The starting design is a 125-residue nanobody modelled against V-type ATP synthase subunit F from an Acholeplasmataceae bacterium.

Target: MKAIYALGNSKTVFLFQSIGIEAFLVTNEKAFNEKLKELTNAKIIIVAETLAPFLSDSQKYEKETYPIILFLPMEGKESGLGLEQLKKDVEKAIGIALLR

Starting nanobody: QVQLVESGGGSVQAGGSLRLSCAASGRTISGFLMAWFRQAPGKERENVAVISSSGGGTYYAESVKGRFTISRDNAKNTVYLQMNSLKPEDTAVYYCAALDVGRARRIGTNRMDYWGQGTQVTVSS

Here is the predicted structure of the unmutated complex.
Amino acid sequence: MKAIYALGNSKTVFLFQSIGIEAFLVTNEKAFNEKLKELTNAKIIIVAETLAPFLSDSQKYEKETYPIILFLPMEGKESGLGLEQLKKDVEKAIGIALLR
Amino acid sequence: QVQLVESGGGSVQAGGSLRLSCAASGRTISGFLMAWFRQAPGKERENVAVISSSGGGTYYAESVKGRFTISRDNAKNTVYLQMNSLKPEDTAVYYCAALDVGRARRIGTNRMDYWGQGTQVTVSS
């Protein structure tokens, strides 16, 4: 079972698979929220920042057993240098999540 | 802490234009995704427009696409919503909101980190 997933609204999200993070393309609010419900056993879900308005305001997700959401920019990572930056962004985001 | 204050609301005839402003204070908006939401009476608050933290990505609700334009001016710490070709169904309280990009969140918390108080927009036929 995987602990970390990525959701994005463009093909750039699939770069996460090159660093071992399973990625999904979601392009509308319904698809986004349905995918989130499928990933209830995740620890961390990395989300393209532009999907933030699709996140549901629901009180039932307050418990610690639900995943932590990390919003990241996903533009500009198409090159080899982009991959190294992606790894650093993920490590930073995970470090921030653990401090909470 | 970030404080967001909307201005520029008011009454306008259908077909008219308004420009809303959202002045931020406390922190620079350069690391924030900024958004406009609206809430009509008896309806849920809905996202209208989004601008990415870099300014390079925008999103618009289908009901406003082609009529509304979101923009940001980081030097003035301000976000704008230009609303053209207004219709009576655009009548709502409009809210500015900000998300701190890279901040961890639990599912089920508020969608955005900071919200303004709202400004009323009324479009008469």

Residues are numbered sequentially along each chain, without an antibody scheme. The nanobody's CDR3 lies along a target strand, where Gly102, Arg105 and Ile107 form backbone hydrogen bonds with target Phe71, Ile69 and Pro67, respectively. Its Arg111 makes a salt bridge with target Asp57, while CDR2 meets target Glu49, Pro53 and Phe54.

All structures and outcomes here come from computation, not experiment. Each design is compared with the baseline, the best one so far, and substitutions are always in the nanobody.

## Positions 53 and 109

What does S53L/T109E do, given that Ser53 hydrogen-bonds to target Glu49 and Thr109 grazes target Asp57? The modelled interface deteriorates, and no reliable pose emerges. A new glutamate might repel Asp57, but without a trustworthy structure that is a guess.

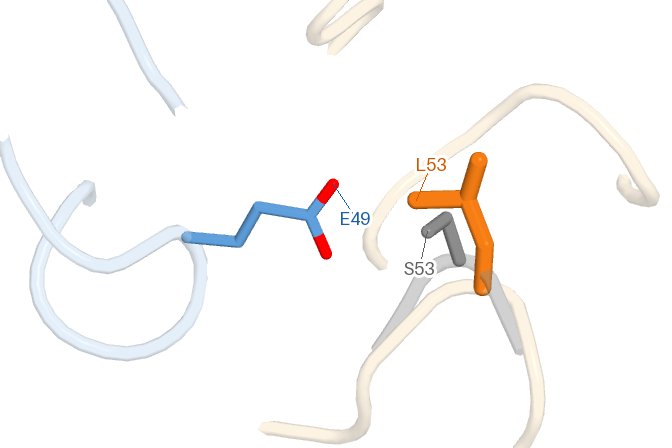
S53L beside target Glu49, with the old side chain in gray, the new one in orange and the target in blue. In every panel, a dashed line is a polar contact in that particular model; a bond that most other predictions lack is treated as absent in the text.

## Two tyrosines

Val101 rests against target Glu49, Leu72 and Pro73, while Asn110 only brushes target Asp57. How does V101Y/N110Y fare? The modelled interface deteriorates sharply, leaving the placement uncertain. Either ring may be too bulky for its site.

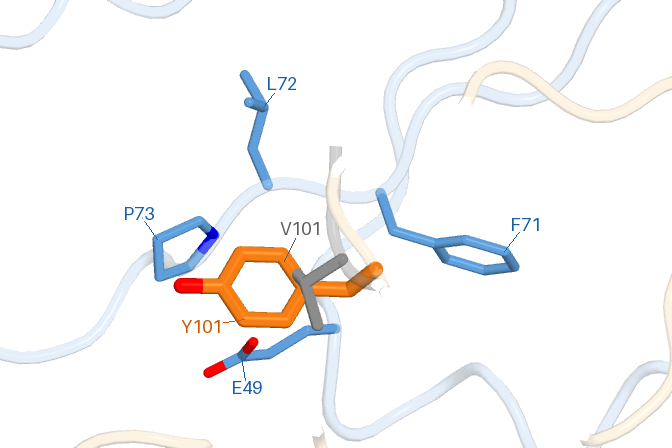
V101Y with target Glu49, Phe71, Leu72 and Pro73.

## Valine and serine

Ile107 packs against target Tyr61, Pro67 and Ile69. What happens when it and Ser53, the partner of target Glu49, change in S53V/I107S? The modelled interface holds about level. Both new residues keep their backbone hydrogen bonds, which may explain the tolerance, although Gly102 loses its bond to target Phe71.

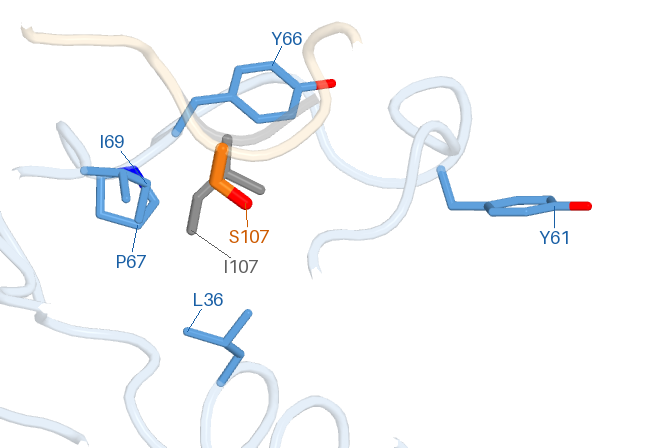
I107S with target Tyr61, Pro67 and Ile69.

## Histidine and valine

How about S53H/I107V, at the same contacts with target Glu49 and the Pro67 patch? Again the modelled interface changes little. His53 hydrogen-bonds to Glu49 and reaches target Pro73, perhaps offsetting lost contacts: position 107 lets go of target Tyr61, and Gly102's backbone bond disappears.

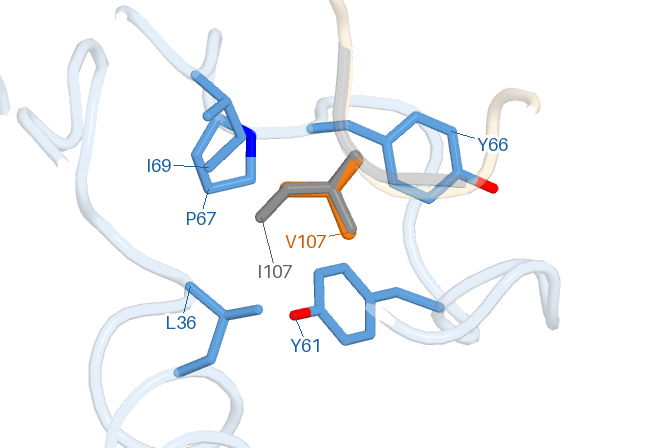
I107V near target Tyr61, Pro67 and Ile69.

## Two positive charges

Gly57 in CDR2 skims target Glu75, and Ile107 sits on target Tyr61, Pro67 and Ile69. What comes of G57K/I107R? The modelled interface improves, making this the baseline.

Lys57 lies against target Thr50 and Glu75, while Arg107 keeps the isoleucine's contacts. Long side chains can pack with their hydrocarbon stems, and positive charge may suit this acidic surface, though neither forms a salt bridge.

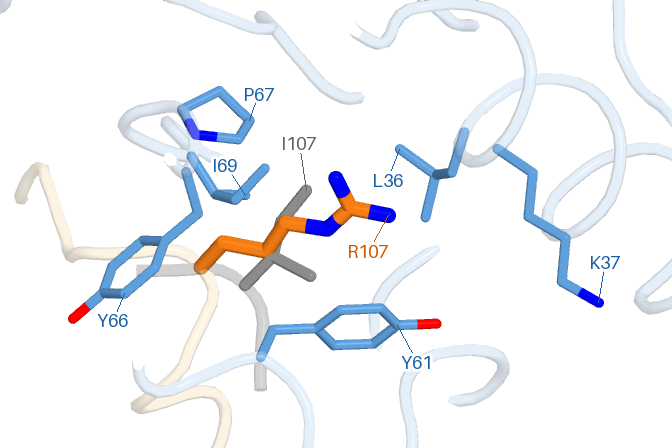
I107R among target Leu36, Tyr61, Pro67 and Ile69.

## Longer side chains in CDR3

Val101 touches target Glu49, Leu72 and Pro73, Ala104 touches target Ala97, and Thr109 has no consistent partner. What does V101L/A104L/T109R bring? The modelled interface improves, and all three substitutions are carried forward.

Leu104 reaches target Ile68, Leu70, Ala93 and Ile94, a hydrophobic patch between strand and helix. Leu101 trades target Leu72 for Phe71, and Arg109 meets target Gln59. Arg107 loses its backbone bond, but Arg103 no longer sits close to the like-charged target Arg100. Burying more nonpolar surface is a plausible reason, though the credit cannot be divided.

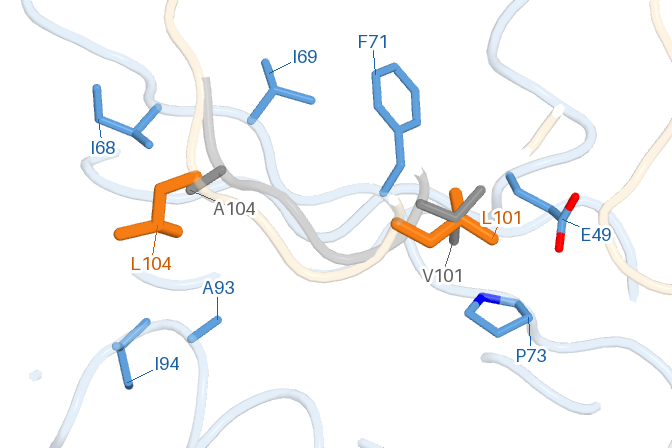
A104L and V101L with target Glu49, Ile68, Phe71, Pro73, Ala93 and Ile94.

## Positions 57 and 100

In this baseline, Lys57 leans on target Thr50 and Asp100 makes no lasting contact. What is the effect of K57S/D100E? The modelled interface improves, so this design takes over as baseline.

Ser57 hydrogen-bonds to target Glu75 through both backbone and hydroxyl, a natural fit for a carboxylate. Glu100 still has no steady partner, so the serine is the likelier contributor.

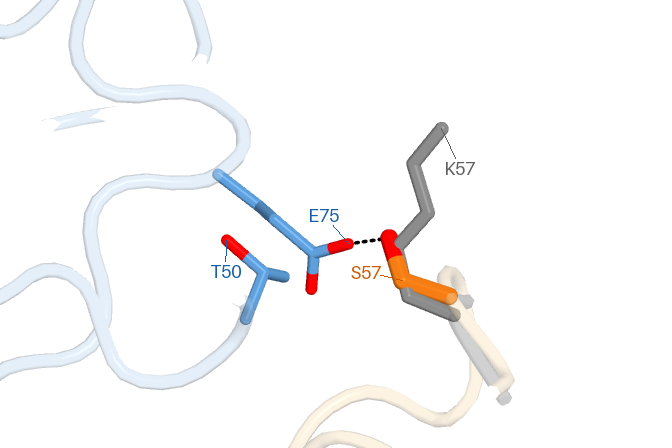
K57S beside target Thr50 and Glu75.

## Exchanging two arginines

Arg107 now packs against target Leu55 and Tyr61, and Arg111 pairs with target Asp57. Where does R107L/R111I lead? The modelled interface is essentially unchanged. Both replacements touch Leu55, with Leu107 also reaching target Ile69 and Ile111 target Phe71. Hydrophobic packing may compensate for the missing salt bridge.

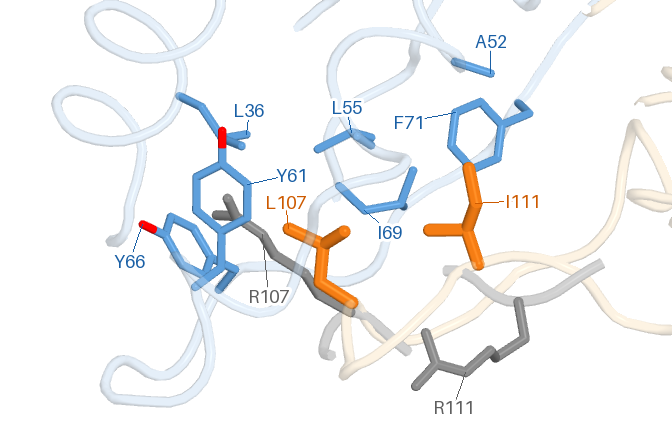
R107L and R111I with target Leu55, Tyr61, Ile69 and Phe71.

## Two glycines

Gly102 bonds to the backbone of target Phe71, while Gly108 lightly touches target Ser58, Tyr61 and Glu62. What follows from G102V/G108H? The modelled interface deteriorates badly and the pose shifts.

His108 settles on target Leu55, while Val102 loses the backbone bond and hardly reaches Phe71. A branched side chain may not fit so near the strand. The lost bond alone seems insufficient, since earlier designs shed it without harm.

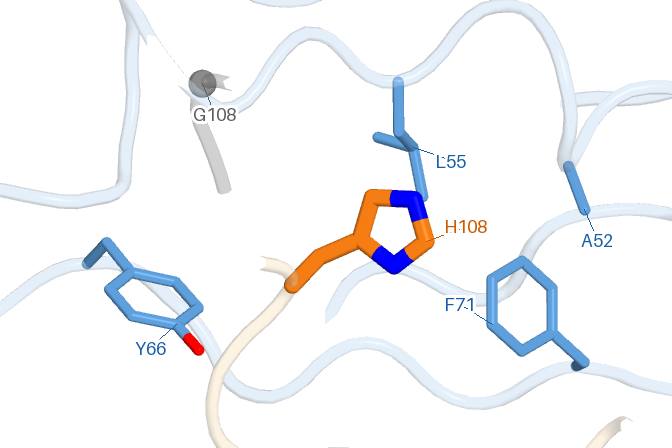
G108H with target Ala52, Leu55, Tyr66 and Phe71, with the old binder overlaid on the new pose.

## Revisiting two starting residues

Leu104 occupies the target's Ile68 and Ile94 patch, and Arg107 contacts target Leu55 and Tyr61. How does the double reversion L104A/R107I perform? The modelled interface deteriorates. Ile107 keeps those contacts and adds target Ile69 and Phe71, but Ala104 only grazes the strand. The vacated patch is the probable cost.

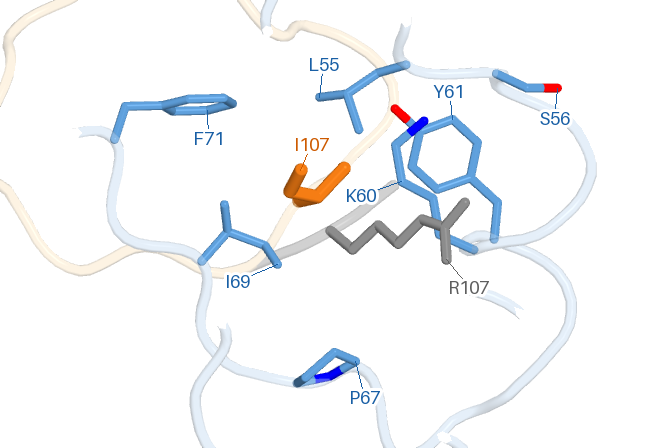
R107I with target Leu55, Tyr61, Ile69 and Phe71.

## Positions 107 and 112

Met112 has no regular target contact, unlike Arg107 on target Leu55 and Tyr61. Does R107L/M112Y matter? The modelled interface stays much the same. Leu107 packs only against target Ile69, Tyr112 finds no partner, and Arg106 loses its bonds to the target backbone at Glu62 and Glu64. Neither those bonds nor arginine at 107 appears essential.

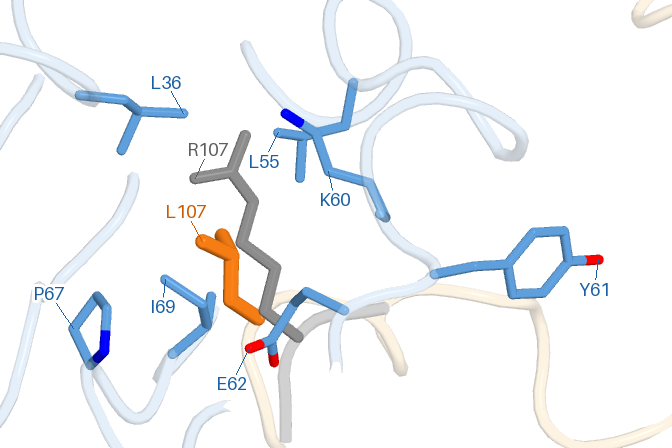
R107L near target Leu55, Tyr61, Pro67 and Ile69.

## Valine, proline and alanine

Leu101 covers target Glu49, Phe71 and Pro73, Leu104 sits between the target's strand and helix, and Arg111 pairs with target Asp57. What does L101V/L104P/R111A do? The modelled interface deteriorates steeply.

Val101 returns to its starting contacts, Pro104 retains only target Leu70, and Ala111 touches target Leu55 with no salt bridge. Reduced packing probably contributes, and proline may also constrain the loop awkwardly.

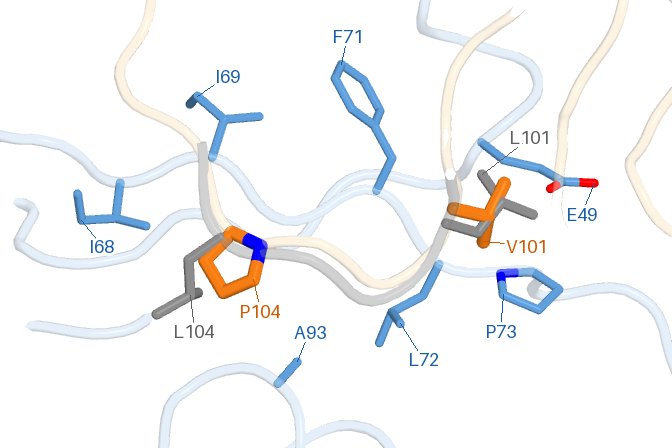
L104P and L101V with target Glu49, Ile68, Phe71, Pro73 and Ala93.

## Positions 56 and 104

Gly56 brushes target Glu75, and Leu104 spans target Ile68, Leu70, Ala93 and Ile94. How does G56S/L104V compare? The modelled interface deteriorates. Ser56 gains a hydrogen bond to Glu75, but Ser57 loses its backbone bond there. Val104 keeps only Ile68, suggesting that this position needs reach as well as hydrophobicity.

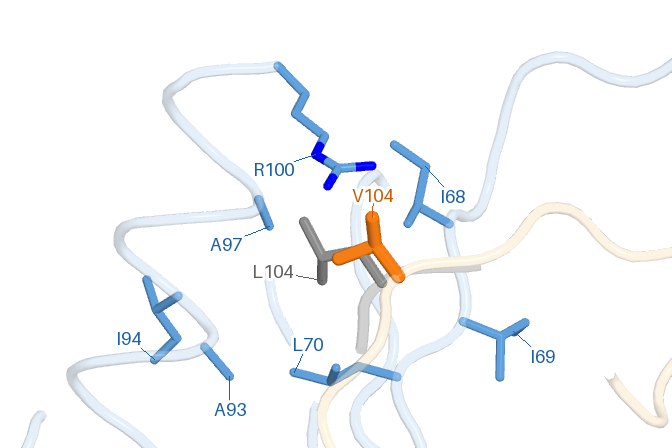
L104V with target Ile68, Leu70, Ala93 and Ile94.

## Asparagine and lysine

Arg103 skims target Ile69, Leu70 and Phe71, while Arg107 rests on target Leu55 and Tyr61. What results from R103N/R107K? The modelled interface deteriorates markedly. Asn103 remains peripheral and Lys107 moves to target Tyr66. These contacts do not explain so large a drop, particularly as position 107 accepts several other residues.

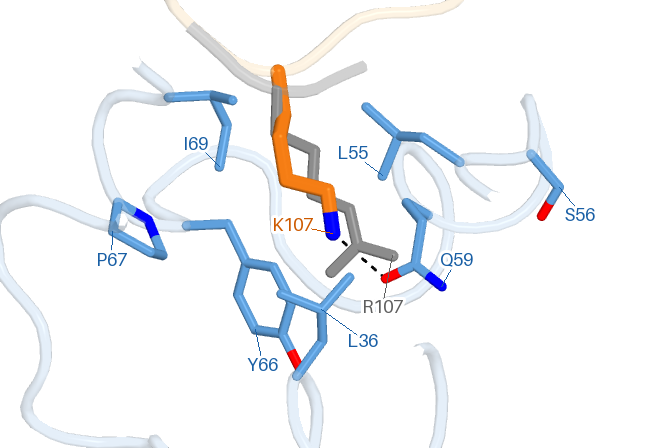
R107K near target Leu55, Tyr66 and Ile69.

## Moving a tyrosine

Tyr59 packs against target Pro53 and Phe54, Gly108 lies near target Tyr61, and Arg111 bridges to target Asp57. What about Y59T/G108Y/R111S? Here the modelled interface deteriorates. Tyr108 gains target Tyr61 and Tyr66, but Thr59 scarcely reaches Pro53 and Ser111 has no stable contact. The new aromatic packing apparently cannot cover those losses.

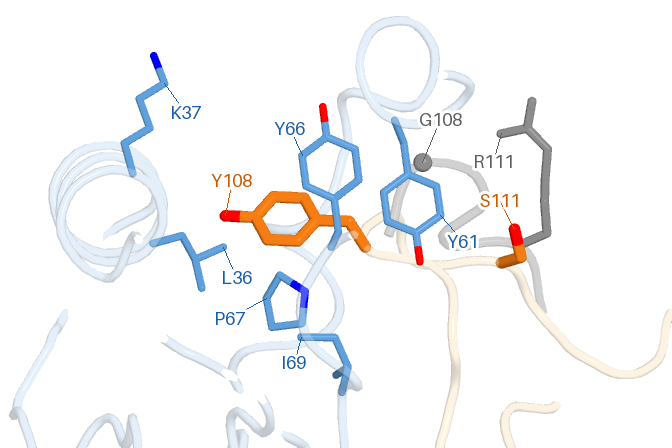
G108Y and R111S with target Tyr61, Tyr66, Pro67 and Ile69, with the old binder overlaid on the new pose.

## Threonine and histidine

Ser52 touches target Glu49 and hydrogen-bonds to target Glu75, while Gly108 just reaches the target around Glu62. What changes with S52T/G108H? The modelled interface neither improves nor deteriorates appreciably. Thr52 preserves the hydrogen bond and adds target Thr50, and His108 rests on Glu62. Histidine is tolerated here, which points to Val102 as the main problem in G102V/G108H.

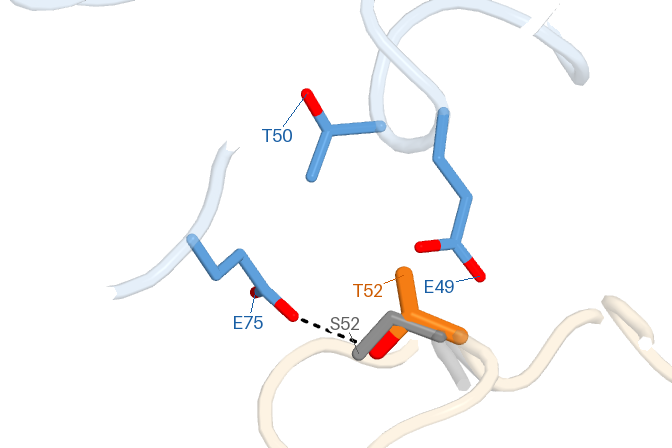
S52T with target Glu49, Thr50 and Glu75.

## Aspartate, serine and lysine

Ser53 hydrogen-bonds to target Glu49, Leu101 covers target Glu49, Phe71 and Pro73, and Arg105 lies across target Ile69 and Phe71. How does S53D/L101S/R105K turn out? The modelled interface deteriorates severely.

Asp53 and Ser101 make only glancing contacts, while Lys105 keeps the backbone bond but stops packing against Ile69. Repulsion between Asp53 and Glu49 and the loss of hydrophobic cover are both plausible causes.

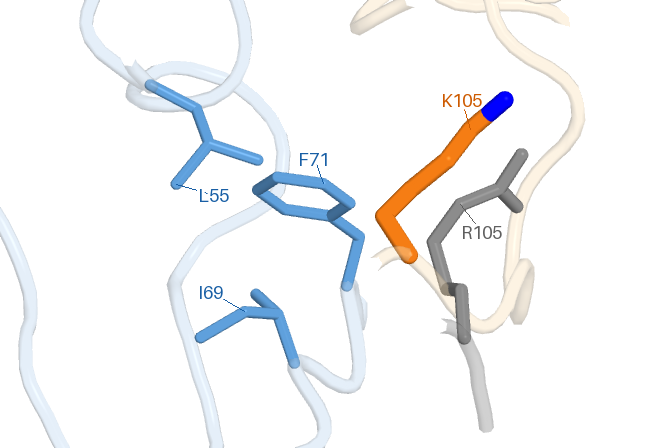
R105K with target Leu55, Ile69 and Phe71.

## What this target favors

The best design overall is the baseline reached with K57S/D100E, which differs from the start by G57S/D100E/V101L/A104L/I107R/T109R. Its modelled interface is greatly improved and confidently predicted.

Final nanobody: QVQLVESGGGSVQAGGSLRLSCAASGRTISGFLMAWFRQAPGKERENVAVISSSGGSTYYAESVKGRFTISRDNAKNTVYLQMNSLKPEDTAVYYCAALELGRLRRRGRNRMDYWGQGTQVTVSS

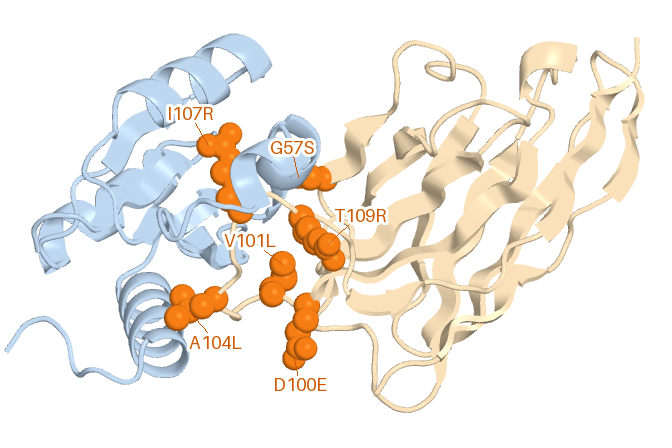
The final complex, with the target in pale blue, the nanobody in pale orange and side chains that differ from the start as orange spheres.

The predictions favor a CDR3 paired with the target strand through Gly102 and Arg105, with leucines alongside. Leu104 has the strongest support: it reaches target Ile68, Leu70, Ala93 and Ile94, and every design that shortens it deteriorates. Leu101 covers target Phe71 and Pro73.

In CDR2, they favor small hydroxyl side chains facing the target's acids, with serines 52, 54 and 57 around Glu75 and Ser53 at Glu49, plus Tyr59 against target Pro53 and Phe54. Position 107 accepts arginine or leucine in the improved baseline, and 111 appears to need either a salt bridge to target Asp57 or substantial hydrophobic packing.

The predictions argue against branching at 102, a small residue or tyrosine at 101, and new acids beside target Glu49 or Asp57. Replacing Arg103 also deserves caution. Each of these was tried alongside other substitutions, so the individual warnings remain inferences.